Student: What is the target, and where does the binder sit?

Tutor: It is bacterial carboxy-S-adenosyl-L-methionine synthase. The site combines a hydrophobic helical face with loops bearing polar and charged side chains. All structures and outcomes here are computed, and none comes from an assay.

Student: The target sequence is: MKPPPTSPKDTIFQQPTRAEDFEFNDRVVEVFDDMLDRSIPFYKEVVVSTARLLTTHLDYDDTIVDLGCATGSTLLELARLLPDRGLRFIGIDNSAPMLHKARLKAELYSKQDSIRFELADITATPHLAVGAFLLHYTLQFIRPIRREQFIRSLYDGLRPGGVLILSEKIILHDKRLNREYIDIYYQFKKSRGYSELEIAKKREALENVLIPFSIEENTALLRQAGFTAVAPFFQWFNFASLIAVKPE

The starting minibinder is: MKSFGEIEEEVVELLEKALVKGDEEAYNEILETLIEAGFDEQNAVTMLFRAYFRLTDKIPSKKKKEKVFDKFVELAEAIREEVAEFQRKQ

Structure prediction before any mutation:
């Protein structure tokens, strides 16, 4: 929250509509973050774990790029958890309205000087000497046939010793275990107090546009790009987070 | 097969019908669009908010924005739950 101005008259004339805009936009982003948090198990714990891993892999003044940053919540939390390291944060998303909200949120938390937001297609943006890439629930929006080329472009954009952090919903190829993991996830969501609305409509299953990979497939994808050290650091049933390190 | 961007365009138009024009059938069309595209609960929430943010850029009144937002939240929660239920049955 910004400090108060030096005088009441300055406050009155400077930004009453701006304060109201921040208040409404902050509420909207809070609802979005809350709705996602109720959909993604242990999201905040994964971000904290990511910060811990980054402390051992980042150099001073490194750049961290969040690909598909949405409203910027991951970068804002990382900036809070990783102070005084000279880090530069770049959030990339192809939704101008999402980035507008992200910039307002960064300004609200006084992080606008360390976090930049760029409107771009994450598959077409060149990168150079990046310390860390973050792919938090973004890879699934890239068609499987395109994923190898995309990951290779990120590998090439990393400095030696740089890292890629990948968080995704995953599948298991064993049908029974895959069903069990999905069922446990559904019970987890119910325990977090989801409300139900009765809007009845029956639908048959249709072709899926979003195709998740297994942990094994994601690991192979990363190794094929040149990452030599690849490991999960979090898994909760059908959700997993991996770190991949580019050789020195 | 529709791209993510083509789906977003459809959802923006349907959200306007549902939230601004009071078209009750638009809710079902949004749900159908997301289910046919294979969206899970998380991705459905992301798509709905992307579309909502685009819609509200066209609404100049703060009072109208807040009213539309309240309706949007109810719609988004309902769609999230229906998508989750559909995926559970898969």
């Amino acid at each position: 929250m910004k400090p108060p101005p030096t005088s009441p008259k300055d406050t009155i004339f400077q930004q009453p509509t701006r304060a109201e805009d921040f208040e409404f936009n902050d509420r909207v982003v809070e609802v979005f973050d809350d709705m996602l948090d109720r959909s993604i198990p242990f999201y905040k714990e994964v971000v904290v774990s990511t910060a811990r891993l980054l402390t051992t892999h980042l150099d001073y003044d490194d750049t961290i790029v969040d690909l598909g940053c949405a409203t910027g919540s991951t970068l804002l939390e990382l900036a809070r958890l990783l102070p005084d390291r000279g880090l530069r944060f770049i959030g990339i998303d192809n939704s101008a309205p999402m980035l507008h909200k992200a910039r307002l949120k960064a300004e609200l938390y006084s992080k606008q000087d360390s976090i930049r937001f760029e409107l771009a297609d994450i598959t077409a943006t060149p990168h150079l000497a990046v310390g860390a890439f973050l792919l938090h629930y973004t890879l699934q929006f890239i068609r499987p046939i395109r994923r190898e080329q995309f990951i290779r472009s990120l590998y090439d954009g990393l400095r030696p010793g740089g890292v890629l952090i990948l968080s995704e919903k995953i599948i298991l190829h064993d049908k029974r275990l895959n069903r069990e993991y999905i069922d446990i996830y559904y019970q987890f969501k119910k325990s977090r107090g989801y409300s139900e609305l009765e809007i009845a409509k029956k639908r048959e299953a249709l072709e899926n546009v979003l195709i998740p990979f297994s942990i094994e497939e994601n690991t192979a994808l990363l190794r094929q790009a040149g990452f030599t050290a690849v490991a999960p650091f979090f898994q909760w049933f059908n959700f997993a987070s991996l770190i991949a390190v580019k050789p020195e | 097969m529709k791209s993510f961007g083509e789906i977003e365009e459809e959802v923006v138009e349907l959200l306007e019908k549902a939230l601004v024009k009071g078209d009750e059938e638009a809710y079902n069309e949004i749900l159908e669009t997301l289910i046919e595209a294979g969206f899970d609960e998380q991705n459905a929430v992301t798509m709905l908010f992307r579309a909502y943010f685009r819609l509200t850029d066209k609404i100049p009144s703060k009072k109208k924005k807040e009213k539309v937002f309240d309706k949007f939240v109810e719609l988004a929660e309902a769609i999230r739950e229906e998508v989750a239920e559909f995926q559970r049955k898969q």

How do they meet?

Tutor: The binder's third and fourth helices cover the target's Phe24, Val28, Val31, Phe32 and Met35, while its second helix faces the target's Arg203.

Student: With that as the parent sequence, is G38A+K62P likely to hurt the interaction?

Tutor: No, it probably stays the same. Binder Ala38, like the glycine, only grazes the target. In helix four, Pro62 trades lysine's salt bridge with target Glu20 for packing against target Pro16, so that bridge appears dispensable.

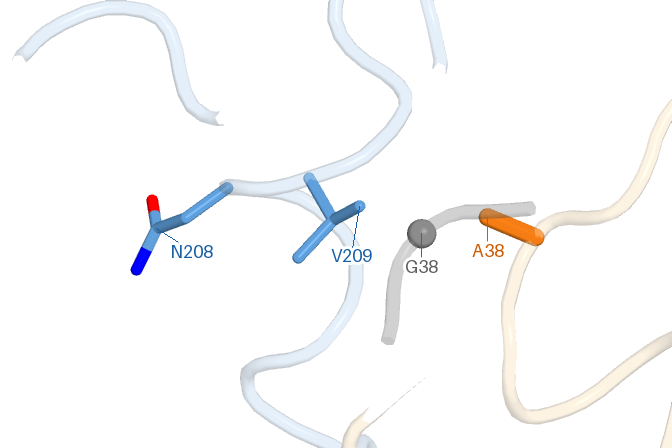
G38A near target Asn208 and Val209, with the old side chain gray, the new one orange and target residues blue. Dashes in these pictures mark polar contacts in a single prediction; the discussion ignores those that don't recur across predictions.

Student: Does G38V+E77Q reduce the binder's hold?

Tutor: Yes, the predicted hold is reduced. Binder Val38 presses against target Val209, and the neighbouring backbone hydrogen bond to that residue disappears. Binder Gln77 keeps touching target Met35 but cannot form a salt bridge with target Arg38. Branched valine may crowd a loop that accepts alanine, though either mutation could be responsible.

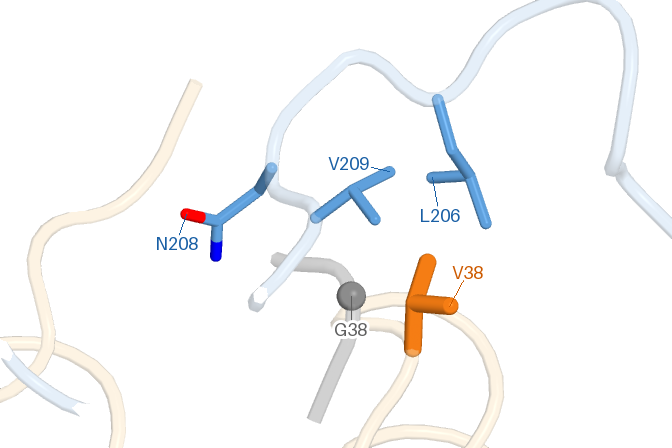
G38V with target Leu206, Asn208 and Val209.

Student: Is E41D+N43Q stronger or weaker?

Tutor: Neither; predicted binding is about equal. In helix three, the shorter Asp41 keeps the salt bridge to target Lys189 and switches its hydrogen bond from target Ser39 to Tyr185. Binder Gln43 still bonds to target Gln140. Both mutations conserve the chemistry, which may explain the tolerance.

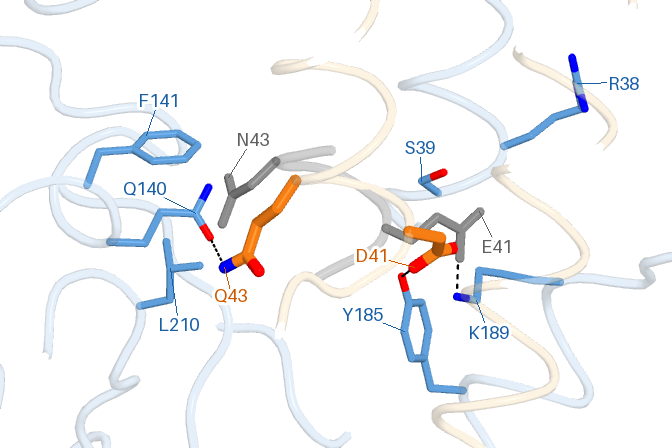
E41D+N43Q with target Ser39, Gln140, Tyr185 and Lys189.

Student: What is the net effect of I35T+E66K?

Tutor: Essentially none is predicted. Binder position 35 only brushes target Arg203 with either residue. Binder Lys66 lies against target Phe24 as glutamate does, suggesting that this contact uses the side chain's carbon stretch more than its charge.

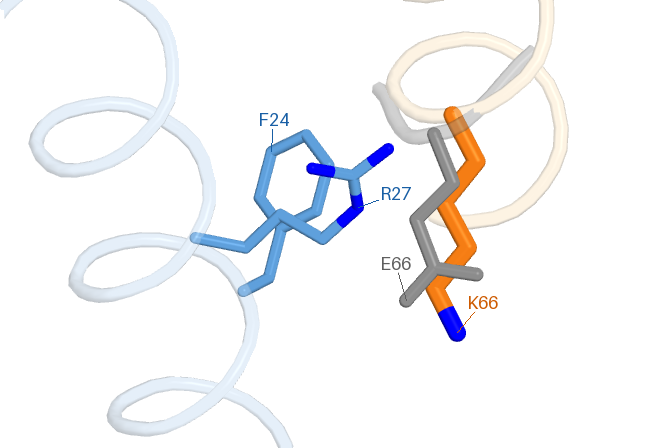
E66K beside target Phe24 and Arg27.

Student: Does F39Y+A78I improve complementarity?

Tutor: No, modelled binding is about unchanged. In the binder's loop, Tyr39 gives up phenylalanine's packing on target Leu210, apparently at little cost. Binder position 78 makes no lasting contact with either side chain, so the extra bulk adds nothing to the interface.

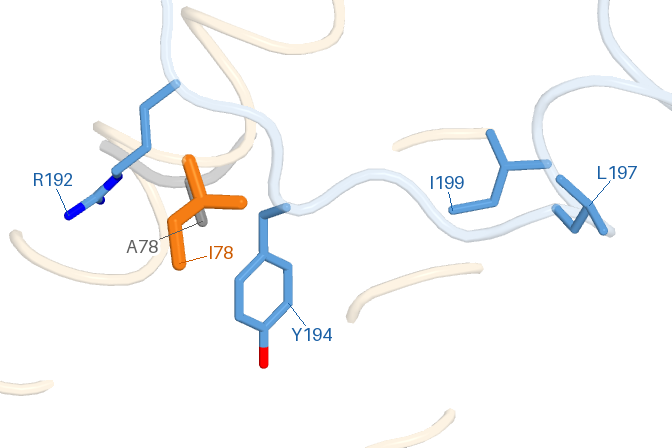
A78I with target Arg192, Tyr194, Leu197 and Ile199.

Student: Should E36R+E85Q bind worse than the parent sequence?

Tutor: No, it should bind about the same. Reversing the charge at binder position 36 moves its salt bridge from target Arg203 to Glu204 and adds a backbone bond with target Glu207. Binder Gln85 loses the hydrogen bond to target Tyr186. Gains and losses may cancel.

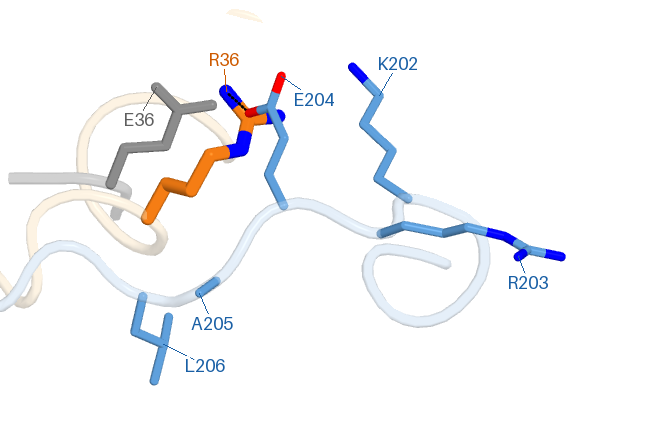
E36R beside target Arg203, Glu204 and Leu206.

Student: Is F39A+E77L likely to hurt the interaction?

Tutor: Yes, it likely hurts it badly. This candidate has no reliable bound arrangement, so its contacts cannot be read. The mutations remove the binder ring that touches target Leu210 and the acid that pairs with target Arg38. Since tyrosine is tolerated at 39 without that contact, a ring might support the binder's own fold, but neither mutation is isolated.

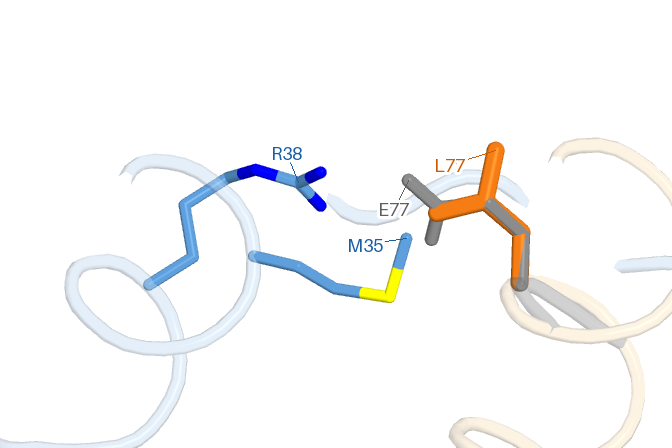
E77L, laid onto the parent sequence's pose, with target Met35 and Arg38.

Student: Does F69L+R80A loosen the hold?

Tutor: Yes, a looser hold is predicted. In helix four, Phe69 spans target Phe24, Arg27, Val28 and Val31, whereas leucine reaches only Phe24 and Val28. Binder Ala80 removes a like charge near target Arg38 but also loses packing on target Met35. Thinner coverage of the hydrophobic face is a plausible cause.

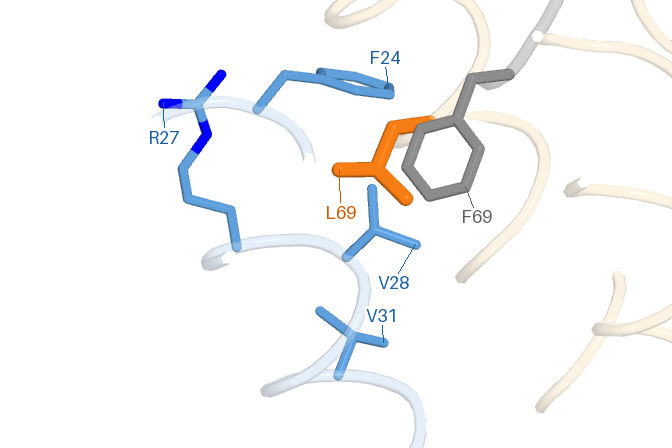
F69L against target Phe24, Arg27, Val28 and Val31.

Student: Which word fits F4H+E74D, stronger or weaker?

Tutor: Weaker, by a large predicted margin. In helix one, His4 still touches target Phe141, but the binder shifts, losing contacts with target Ser39, Val209 and Leu210. Binder position 74 stays clear of the target. Polar histidine may suit that aromatic contact poorly, although an indirect effect of aspartate remains possible.

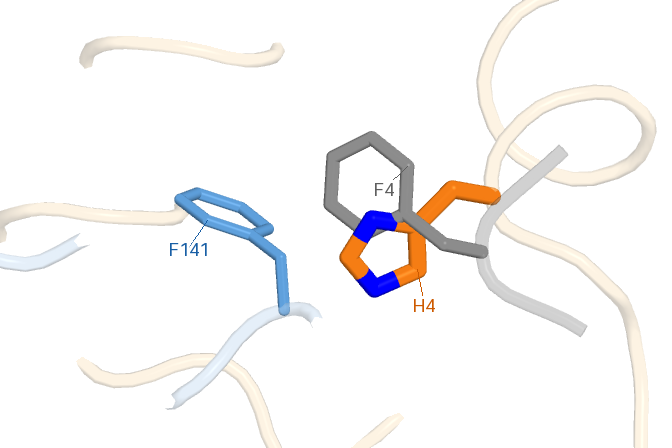
F4H beside target Phe141.

Student: What is the net effect of E41D+E81D?

Tutor: A large predicted gain, making this the new parent sequence. In helix four, Glu81 only skims a target loop, whereas Asp81 nestles against its Tyr194, Ser195 and Leu197, hydrogen bonding to the serine's side chain and backbone. Binder Asp41 retains target Lys189 and now bonds to Tyr194. Backbone bonds form with target Leu206 and Glu207, while binder Glu77 loses its salt bridge. E41D makes little difference alongside N43Q, which hints at Asp81 as the driver, though the aspartates may cooperate.

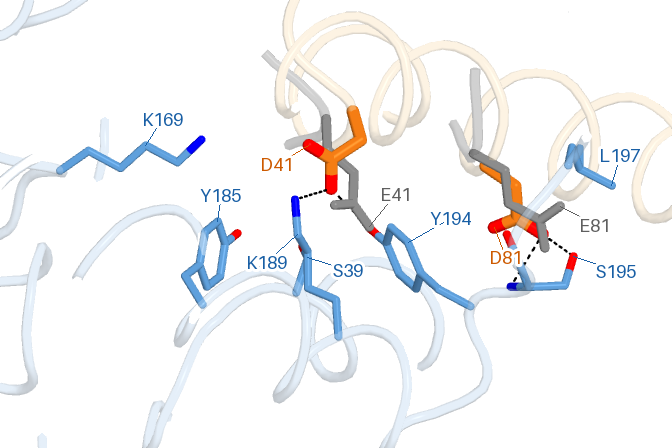
E41D+E81D with target Lys189, Tyr194, Ser195 and Leu197.

Student: Does D81P+F86L improve complementarity further?

Tutor: No, predicted binding worsens sharply. Binder Pro81 keeps only target Tyr194, losing the bonds to Ser195; proline has no polar side chain and can also distort a helix. The smaller binder Leu86 retains target Arg203 but loses Glu204, and may share the blame.

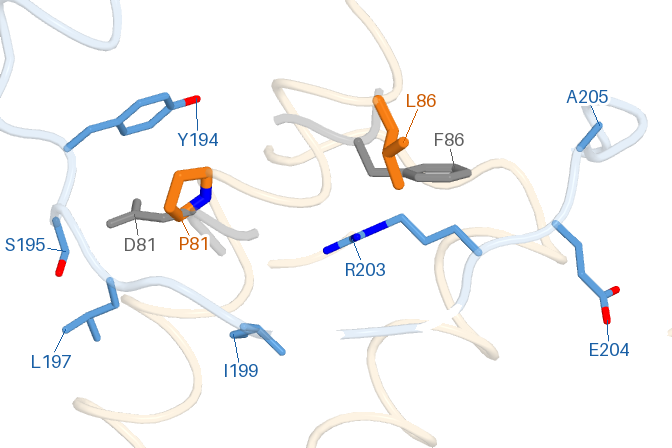
D81P+F86L with target Tyr194, Ser195, Leu197, Arg203 and Glu204.

Student: Should A76L+D81F bind worse than the parent sequence?

Tutor: Yes, it should bind far worse. Binder Leu76 rests on target Met35, which alanine hardly reaches. Binder Phe81 lies against target Tyr194 and Glu196 but cannot bond to Ser195, and the backbone bonds to target Leu206 and Glu207 disappear. Added hydrophobic bulk seems a poor substitute for that polar fit.

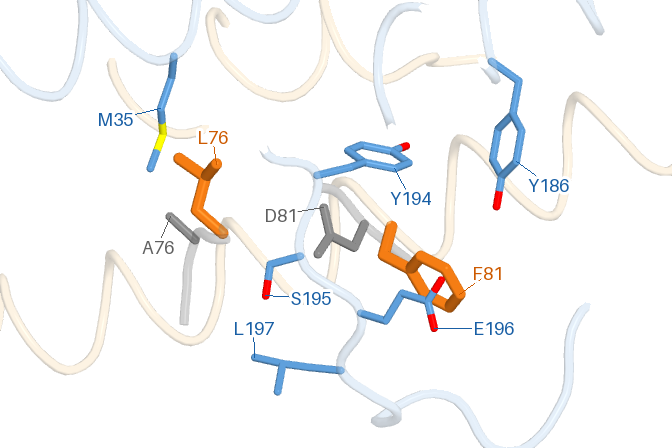
A76L+D81F with target Met35, Tyr194, Ser195 and Glu196.

Student: Is Q42W+D81N likely to hurt the interaction?

Tutor: Yes, a severe loss is expected. In helix three, Trp42 replaces glutamine's hydrogen bonds to target Ser39 with packing on target Leu36 and Ile40. Binder Asn81 keeps the bonds to target Ser195 but loses its charge and the Leu197 contact. Those bonds alone therefore seem insufficient: the acid may matter, tryptophan may be too large, or both.

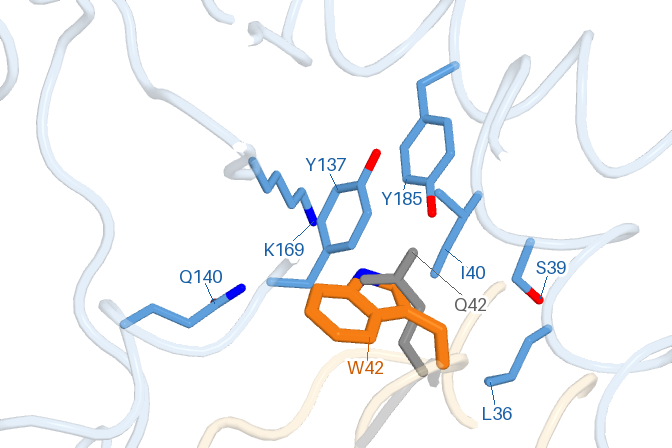
Q42W with target Leu36, Ser39 and Ile40.

Student: Does N28D+V45I reduce the hold?

Tutor: No, the predicted hold becomes firmer, and this candidate becomes the parent sequence. In helix two, Asp28 turns asparagine's hydrogen bond with target Arg203 into a salt bridge, and binder Glu32 joins in. Binder Ile45 touches the same target Phe32, Met35 and Leu36 as valine, perhaps filling the space better. Either could contribute, and the gain comes despite binder Asp81 losing its bond to the side chain of target Ser195.

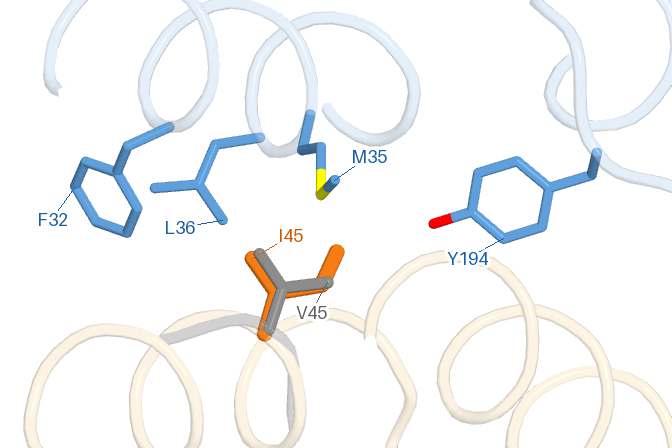
V45I against target Phe32, Met35 and Leu36.

Student: Is Q42I+E74P stronger or weaker?

Tutor: Neither; the prediction is about equal. Binder Ile42 exchanges the hydrogen bonds to target Ser39 for packing on target Ser39, Ile40 and Phe239, so moderate hydrophobic bulk seems acceptable there. Binder Pro74, like glutamate, makes no persistent contact. The parent sequence stays.

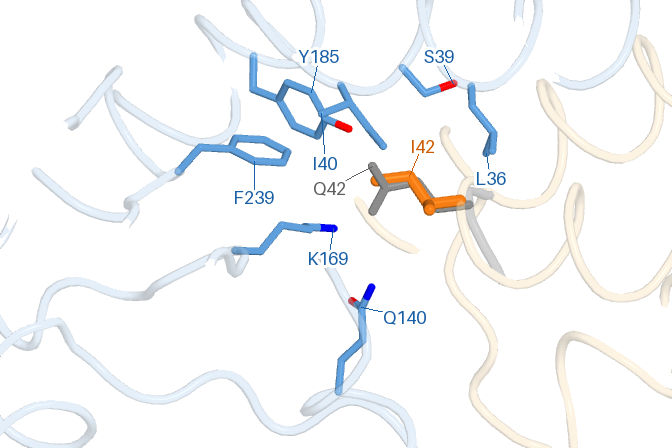
Q42I with target Ser39, Ile40 and Phe239.

Student: Which design is best overall?

Tutor: The one carrying N28D+E41D+V45I+E81D, predicted to bind far better than the start, with a confidently modelled interface.

Its sequence is: MKSFGEIEEEVVELLEKALVKGDEEAYDEILETLIEAGFDDQNAITMLFRAYFRLTDKIPSKKKKEKVFDKFVELAEAIRDEVAEFQRKQ

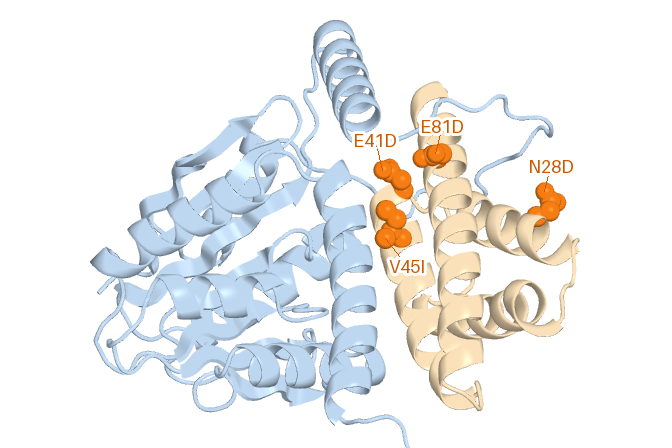
The whole final complex, with the target pale blue, the binder pale orange and side chains that differ from the start as orange spheres.

Student: What does this target want from a binder?

Tutor: The predictions favor hydrophobic coverage of its helical face, supplied by binder Ile45, Phe49, Phe53 and Phe69, with binder Phe4 against target Phe141. Around that core they favor well-placed acids: binder Asp81 at the target's Tyr194 to Leu197 loop, Asp41 at target Lys189 and Tyr194, and Asp28 and Glu32 at target Arg203. Binder Arg50 pairs with target Asp93, though, like Phe49 and Phe53, it is never varied.

Binder positions 36, 62, 66 and 78 look more permissive. The predictions argue against replacing binder Asp81, shrinking the rings at 39, 69 or 86, making position 4 polar, removing the acid at 77, or putting valine at 38 or tryptophan at 42. Because the mutations come in pairs, each of those cautions remains an inference.